# Reading an Interface One Substitution at a Time: A Minibinder for a Phage Tail Assembly Protein

## How the starting design sits

Our target is a phage tail assembly protein from an unclassified Paenibacillus, and the stretch we work with may be only one domain of it. The binder is a 67-residue minibinder built from three helices.

The target sequence: MEEYKLSKPIEFDGKKIESLSLNLEGLSGTDIMLCEQEFRDRCRPGEIVELIEVNKLFLSILAARAAKVPFDVLGALSAKDFCRITVEVQAFLAP

The starting binder: SREREEIERVVNKLSEKLERIARAPVIDEDLVREAEELIERLRKLPGAEKLYRFFKSIYERVLRRFQ

Structure prediction before any mutation:
Amino acid sequence: MEEYKLSKPIEFDGKKIESLSLNLEGLSGTDIMLCEQEFRDRCRPGEIVELIEVNKLFLSILAARAAKVPFDVLGALSAKDFCRITVEVQAFLAP
Amino acid sequence: SREREEIERVVNKLSEKLERIARAPVIDEDLVREAEELIERLRKLPGAEKLYRFFKSIYERVLRRFQ
Repeated sequence: MEEYKLSKPIEFDGKKIESLSLNLEGLSGTDIMLCEQEFRDRCRPGEIVELIEVNKLFLSILAARAAKVPFDVLGALSAKDFCRITVEVQAFLAP
Repeated sequence: SREREEIERVVNKLSEKLERIARAPVIDEDLVREAEELIERLRKLPGAEKLYRFFKSIYERVLRRFQ
């Protein structure tokens, strides 16, 4: 489990968030499949994404699940923190 | 660190370019050249070996669509 300290703390639902605890190693295959389903639910019907494994939306859904936070927390992050966190997820998925 | 920030910048740009190449109906030689340059930069960055191998394999898979 990695503690990711945000470069810019945010506020969500009246709570200050200064870090996210990413438990990527704790994700199961079922977690991945549920994240892919959530990703497809957020896409337009019939939208084709050729490379889901590099897609920022998909990676952010995985990050939210690994951190056990609502997805909207990821949307509230600064762009810098969002990009750094999604690269962490991407590095984890790399064989 | 400056190297980690560069890795993140390269990965973000490369992800965007590979999706564009994969979606195109015909090969886009300018995008392919740009992706190759980013992959080479990633290869030279310390700490990026797993990401380099990951993106290299995706790049090769994407290009096979045009053969």

Everything that follows, structures and outcomes alike, is computed by a prediction model rather than measured, and may not reflect real binding.

In the modelled complex, helices 1 and 3 of the binder do the touching. Helix 1 starts near the target's charged helix, where binder Glu8 forms a salt bridge with target Arg84. It then runs toward a target loop, where binder Glu19 hydrogen-bonds to the backbone of target Glu50 and Leu51. Helix 3 brings the greasy side chains: binder Phe54 lies against target Glu53, Val54, Gln90, Ala94 and Pro95, while binder Leu51 covers target Gln90 and Ala91. Near the end of helix 3, binder Arg61 and Arg65 pair with target Glu53 and Glu50.

Each variant below is compared with the running best, which at the outset is this design.

## The Arg84 helix and the Glu50 loop

We begin with Glu8→Asp/Leu51→Gln, one substitution on helix 1 and one on helix 3. The variant underperforms the running best in silico, so the starting design stays. Glu8 had packed on target Arg84 and Val87 as well as pairing with Arg84, and Leu51 had packed on target Gln90 and Ala91. With the new side chains, the model gives no docked arrangement it trusts. Aspartate keeps the charge but is shorter, and glutamine puts a polar group where a nonpolar one sat; either may contribute, and the pair cannot tell us which.

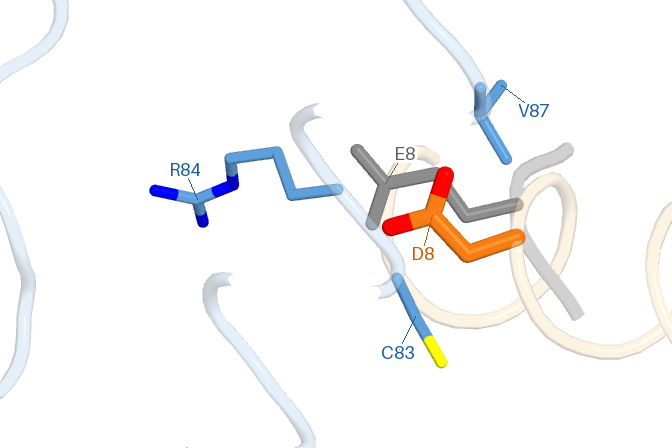
Close-up of Glu8→Asp with target Cys83, Arg84 and Val87; the old side chain is gray, the new one orange and the target's residues blue. Dashes in these pictures mark polar contacts in a single prediction; only those that persist from model to model count as bonds in the text.

Next comes Arg23→His, at the loop end of helix 1. It scores level with the running best and is not carried forward. Arg23 hydrogen-bonds to the backbone of target Ile48; His23 keeps that bond, adds one to the backbone of target Glu50, and packs there too. Elsewhere, binder Glu19 gains packing on target Val54 but loses its backbone hydrogen bonds, and binder Arg65 loses its salt bridge with Glu50. Perhaps the gains and losses simply offset each other.

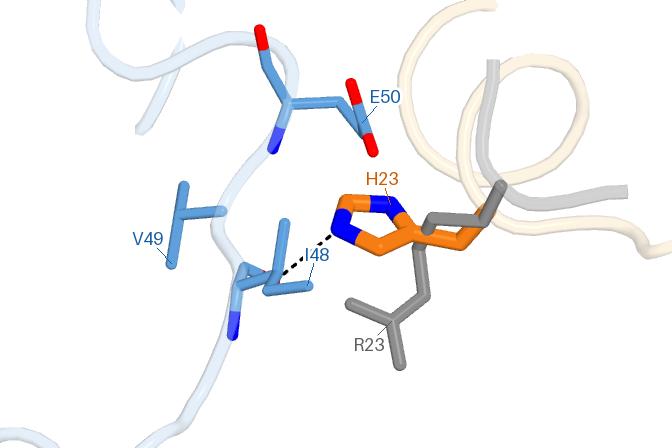
Close-up of Arg23→His with target Ile48, Val49 and Glu50.

The variant Arg4→Pro/Phe54→Tyr changes the start of helix 1 and the large aromatic residue on helix 3. The prediction sees essentially no difference, and the running best stands. Arg4 had a mixed role, pairing with target Glu88 while lying near the like-charged Arg84; Pro4 holds no lasting contact. Tyr54 still packs on target Gln90, Ala94 and Pro95 but lets go of Glu53 and Val54. Binder Glu19 gains packing on target Val49, and binder Ile58 loses Glu53. One possible reason for the tie is that losing Arg4 removes a repulsion along with an attraction.

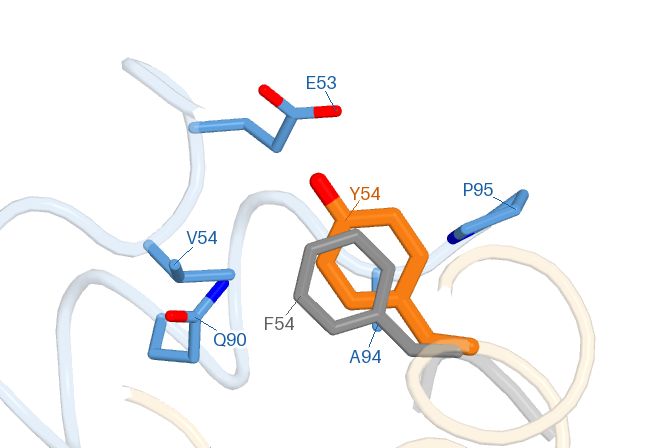
Close-up of Phe54→Tyr with target Glu53, Val54, Gln90, Ala94 and Pro95.

In Glu19→Phe/Leu51→Met, the first substitution faces the target loop and the second faces Gln90 and Ala91. This one comes out behind in the prediction and is set aside. The model has no trustworthy pose for it, so we can only reason from what was there: Glu19's hydrogen bonds to the backbone of target Glu50 and Leu51, and Leu51's packing. Phenylalanine's side chain cannot make those hydrogen bonds, which may be part of the cost. Methionine is at least still nonpolar, but its own effect remains hidden.

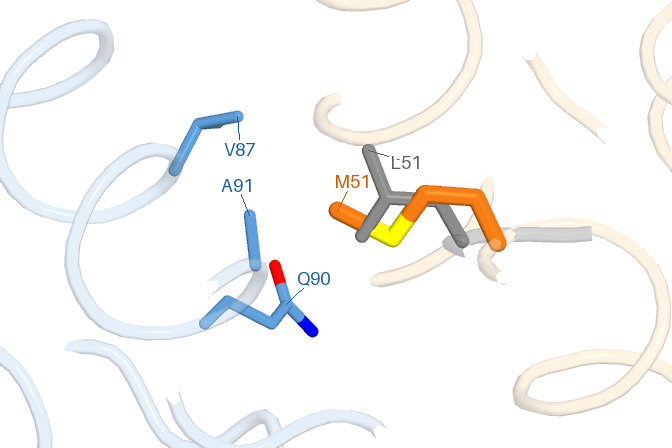
Close-up of Leu51→Met with target Val87, Gln90 and Ala91.

## Along the Leu51–Glu53 loop

Now take Arg23→Ser/Ile58→Val, which trims a side chain on each of the two contacting helices. The variant outperforms the running best in silico, and both substitutions are carried forward. The contacts do not obviously explain why. Ser23 gives up the hydrogen bond to the backbone of target Ile48 and only grazes Glu50. Val58 still packs on target Leu51 but no longer on Glu53. The one visible gain is binder Asn12 packing on target Lys56. That is a useful caution: a shorter contact list can still come with a better prediction.

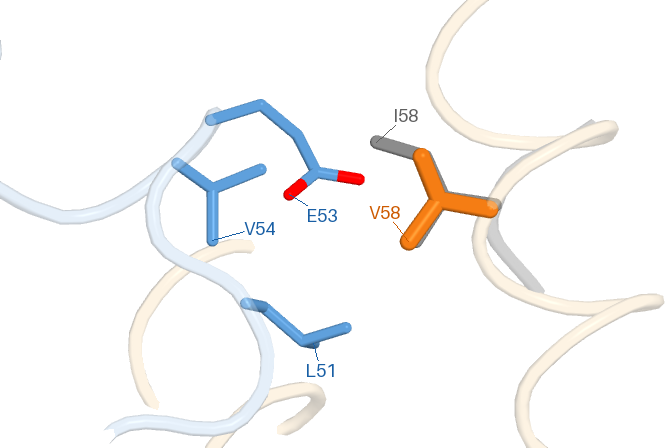
Close-up of Ile58→Val with target Leu51, Glu53 and Val54.

With Ser23 and Val58 in place, the next variant is Phe54→Leu/Val62→Ile, two swaps between nonpolar residues on helix 3. It falls far below the running best, which is kept. Before the change, Phe54 spans target Glu53, Val54, Gln90, Ala94 and Pro95, and Val62 packs on target Leu51. Afterwards there is no reliable pose to read. Leucine is smaller than phenylalanine and may cover less of that broad surface, though the isoleucine could also play a part.

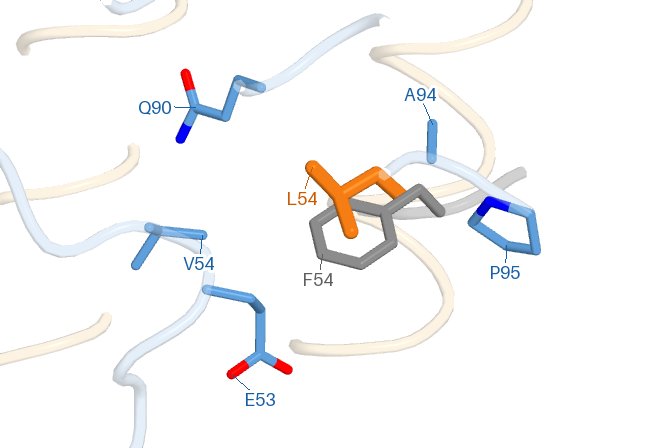
Close-up of Phe54→Leu with target Glu53, Val54, Gln90, Ala94 and Pro95.

Glu5→Tyr/Arg65→His alters a charged residue at each end of the interface. It is predicted to impair binding relative to the running best, and neither substitution is kept. Glu5 had formed a salt bridge with target Arg84, and Arg65 one with target Glu50; Tyr5 and His65 hold no stable contact with the target. Losing two pairings of opposite charge is a likely reason, but we cannot say how the cost divides between them.

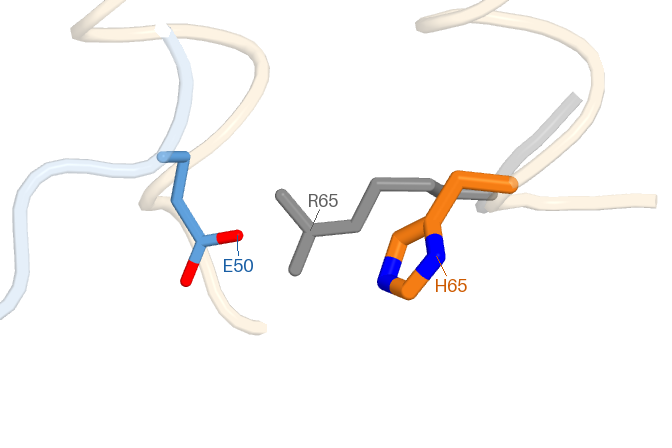
Close-up of Arg65→His with target Glu50.

## The Gln90–Pro95 stretch

Arg4→Glu/Leu51→Val reverses a charge at the start of helix 1 and trims a nonpolar residue on helix 3. The variant comes out ahead in the prediction and becomes the running best. Arg4 had been only grazing target Glu88; Glu4 now lies lightly against target Arg84. Val51 keeps target Ala91 but drops Gln90. Around it, binder Lys50 packs on Ala91, binder Arg53 hydrogen-bonds to the backbone of Pro95, and binder Phe54 reaches Leu93 while releasing Pro95. Binder Glu8 loses packing on Val87, and binder Asn12 loses Lys56. A negative charge plausibly suits the neighborhood of Arg84 better than a positive one, but Val51 arrives at the same time and may share the credit.

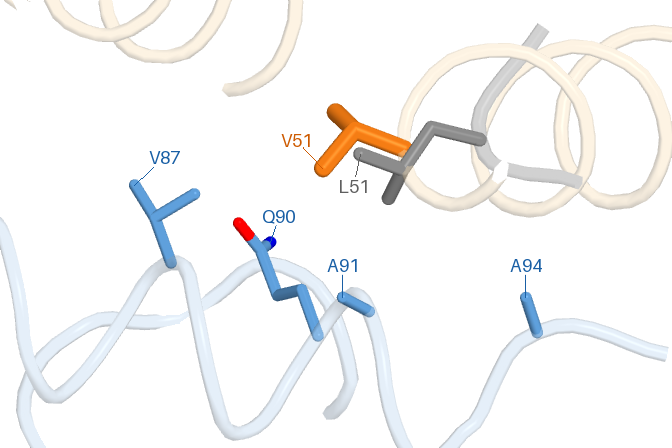
Close-up of Leu51→Val with target Val87, Gln90, Ala91 and Ala94.

Phe54→Met/Arg65→Asn follows, both on helix 3. It scores about even with the running best, so nothing changes. Met54 still packs on target Glu53, Gln90, Leu93 and Ala94, missing only Val54. Asn65 loses the salt bridge with target Glu50. Binder Ser15 gains a hydrogen bond to the backbone of target Val54, while binder Ser57 loses its packing on Pro95. Methionine is long and nonpolar, which may be why it preserves most of the phenylalanine's contacts.

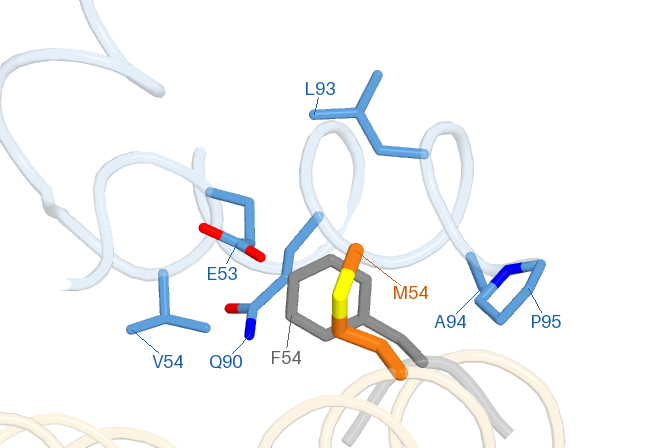
Close-up of Phe54→Met with target Glu53, Val54, Gln90, Leu93, Ala94 and Pro95.

Here Phe54→Tyr is tried alone, a change that adds a single hydroxyl group to the ring. It scores far below the running best and is not kept. Phe54 packs on target Glu53, Val54, Gln90, Leu93 and Ala94; for Tyr54, the model offers no dependable pose. The added polar group may sit poorly in this largely nonpolar packing. Still, the same substitution, paired with Arg4→Pro on the starting design, made no overall difference, so its effect seems to depend on what surrounds it.

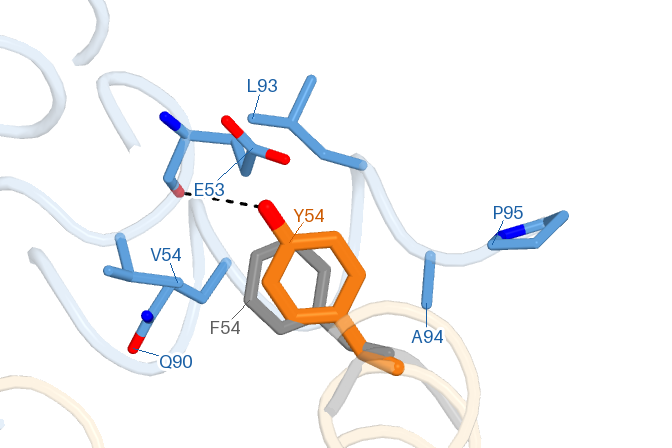
Close-up of Phe54→Tyr with target Glu53, Val54, Gln90, Leu93, Ala94 and Pro95.

Glu19→Asp/Phe54→Tyr adds a shortened acid on helix 1 to that same tyrosine. Once more the variant underperforms in silico by a wide margin, and the running best holds. Glu19 had packed on target Val49 and Glu50 and hydrogen-bonded to the backbone of Glu50 and Leu51, but without a confident structure its replacement cannot be followed. Since Phe54→Tyr alone already brings a large drop, that substitution probably accounts for much of this one. What Asp19 does by itself stays unknown.

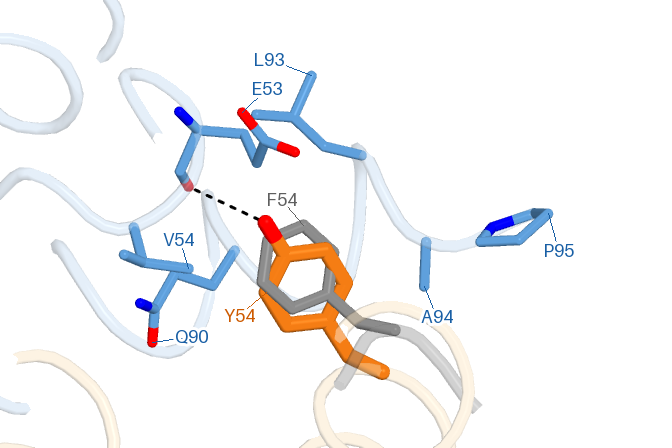
Close-up of Phe54→Tyr, from the variant that also carries Glu19→Asp, with target Glu53, Val54, Gln90, Leu93, Ala94 and Pro95.

## Val54 and its surroundings

Ser15→Val/Leu18→Asn changes two neighbors in the middle of helix 1. The variant is predicted to impair binding severely, and the running best remains. Ser15 had packed on target Val54, and Leu18 had made only slight contact with target Leu51. No credible pose emerges for the new pair. Each substitution reverses the polarity of its position, which may be the trouble, but the contacts cannot confirm it or separate the two.

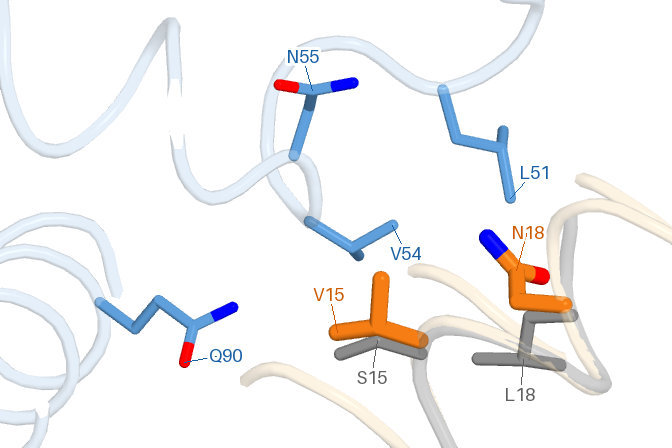
Close-up of Ser15→Val/Leu18→Asn, with the variant laid onto the earlier design's pose, and target Leu51, Val54, Asn55 and Gln90.

Phe55→Tyr/Ser57→Gly works on helix 3, close to target Val54 and Pro95. It lands far behind the running best and is dropped. Tyr55 looks attractive by itself: it keeps packing on target Val54 and Gln90 and adds a hydrogen bond to Gln90. Gly57, however, has no side chain to pack on Pro95. Binder Val51 also loses Ala91, and binder Arg53 loses its hydrogen bond to the backbone of Pro95. These combined losses probably outweigh the new bond, though they do not clearly account for so large a drop.

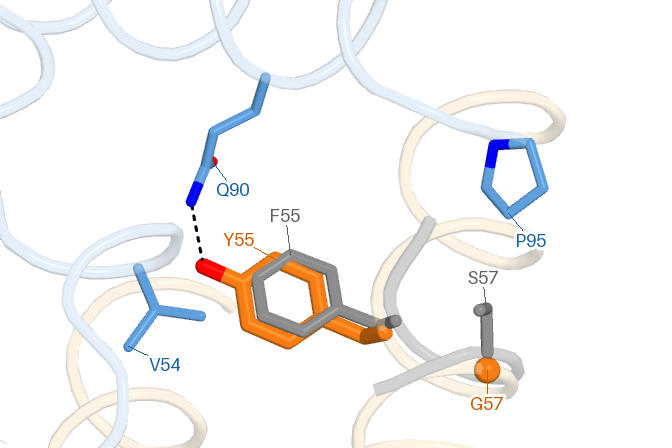
Close-up of Phe55→Tyr/Ser57→Gly with target Val54, Gln90 and Pro95.

Glu4→Lys stands alone, turning the acid at the start of helix 1 into a base. It scores below the running best, and Glu4 stays. The contact itself hardly changes, since both side chains lightly touch target Arg84. What differs is the charge: lysine brings a positive group toward a positive arginine, and that repulsion is the likely reason.

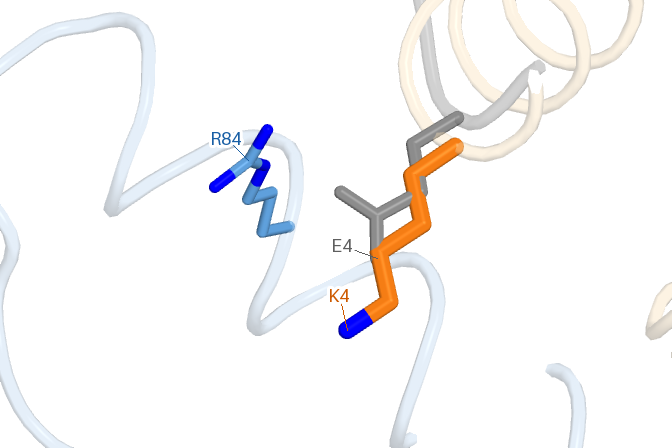
Close-up of Glu4→Lys with target Arg84.

Phe54→Leu/Arg65→Val puts two nonpolar side chains on helix 3, one replacing an aromatic ring and one a charge. The outcome is a large predicted loss, and neither is carried forward. This time there is a pose to read. Leu54 packs on target Gln90, Ala94 and Pro95 but misses Glu53, Val54 and Leu93. Val65 cannot form the salt bridge with target Glu50. Binder Val51 gains Gln90, and binder Ser57 loses Pro95. Leucine's smaller size may explain the narrower coverage, but Val65 shares responsibility for the result.

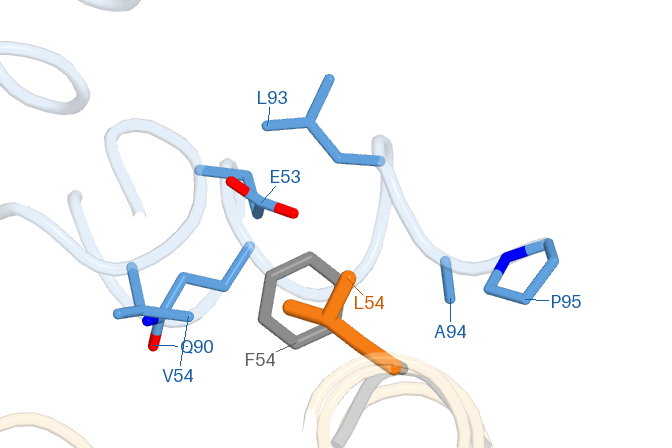
Close-up of Phe54→Leu with target Glu53, Val54, Gln90, Leu93, Ala94 and Pro95.

## From helix 1 outward to helix 2

Ser15→Asp is a single substitution in the middle of helix 1. It outperforms the running best by a wide margin in silico and takes its place. Ser15 had only packed on target Val54. Asp15 keeps that packing, forms a salt bridge with target Lys56 and hydrogen-bonds to target Gln90. Two contacts slip away: binder Phe55 with Val54, and binder Val58 with Leu51. A negative charge opposite a lysine is a natural match, and here no second substitution clouds the reading.

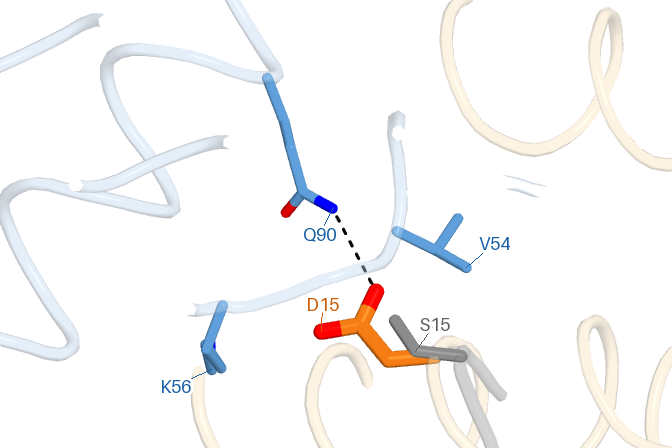
Close-up of Ser15→Asp with target Val54, Lys56 and Gln90.

Leu18→Trp/Phe54→Met enlarges a side chain on helix 1 and replaces the aromatic one on helix 3. The variant comes out far behind in the prediction, leaving the running best in place. Leu18 makes only light contact with target Leu51, while Phe54 packs broadly; with both changed, the model finds no pose it can stand behind. Tryptophan is much bulkier than leucine and may not fit here. Met54 broke even earlier, but beside a different partner and on an earlier design, so it is not cleared.

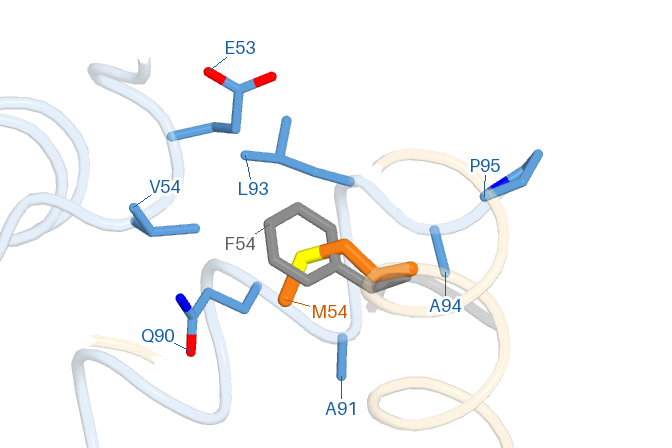
Close-up of Phe54→Met, with the variant laid onto the earlier design's pose, and target Glu53, Val54, Gln90, Ala91, Leu93, Ala94 and Pro95.

Glu3→Asp/Ala35→Ile touches the start of helix 1 and the middle of helix 2. The prediction barely moves, and the running best is retained. Neither position holds a lasting contact with the target, before or after. That distance from the interface is probably why so little happens.

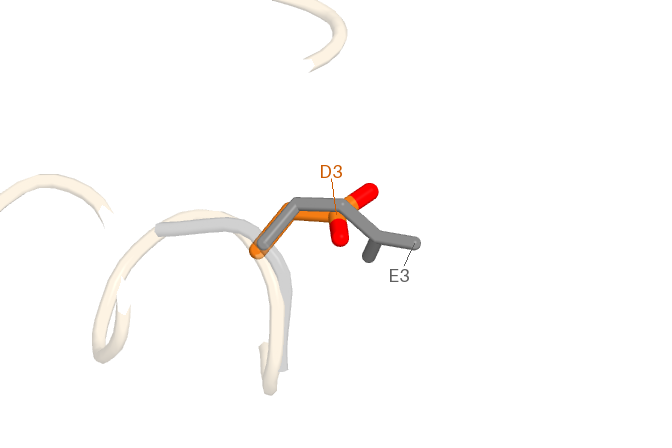
Close-up of Glu3→Asp, with no target residue close enough to be drawn.

The overall best is therefore the design carrying Arg4→Glu, Ser15→Asp, Arg23→Ser, Leu51→Val and Ile58→Val, and it is predicted to stand far above the starting design.

Its sequence: SREEEEIERVVNKLDEKLERIASAPVIDEDLVREAEELIERLRKLPGAEKVYRFFKSVYERVLRRFQ

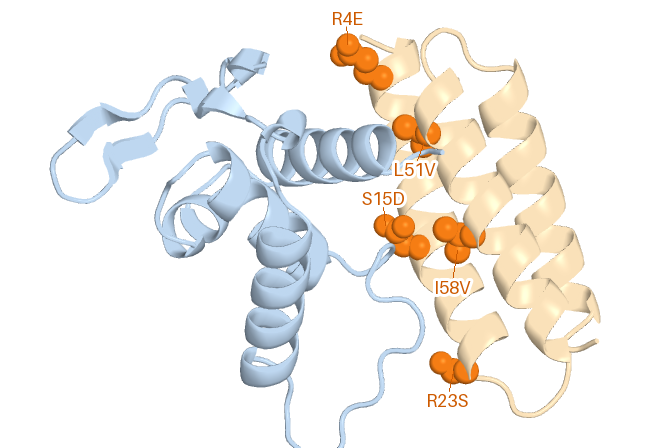
The whole final complex, with the target in pale blue, the binder in pale orange, and the side chains that differ from the start as orange spheres.

## What this target wants from a binder

The predictions favor acids on the first half of helix 1, facing the target's basic residues. In the final model, binder Glu4 and Glu8 pair with target Arg84, Glu5 with Lys80, and Asp15 with Lys56. Asp15 has the clearest support, because it was tested alone. At position 4, lysine alone scores worse than glutamate, so a positive charge near Arg84 is best avoided. Changes at positions 5 and 8 also came out behind, but only alongside other substitutions.

Farther along, Glu19 suits the loop by hydrogen-bonding to the backbone of target Glu50 and Leu51. Both attempts to replace it did poorly, each with a partner that may share the blame. Leu18 is a similar case: asparagine and tryptophan both failed, but never alone.

On helix 3, position 54 calls for a broad nonpolar side chain against target Glu53, Val54, Gln90, Leu93 and Ala94. Phenylalanine is the safest choice. Leucine did badly in both of its pairings, tyrosine did badly alone on an improved design, and methionine gave mixed results. Position 51 seems to favor a modest nonpolar residue such as valine beside target Ala91, although every test there was paired.

Arg65 offers a salt bridge to target Glu50, but its value is uncertain: one variant without it broke even. Ser23 and Val58 arrived together in an improvement the contacts do not explain, so they are worth keeping without claiming to know why.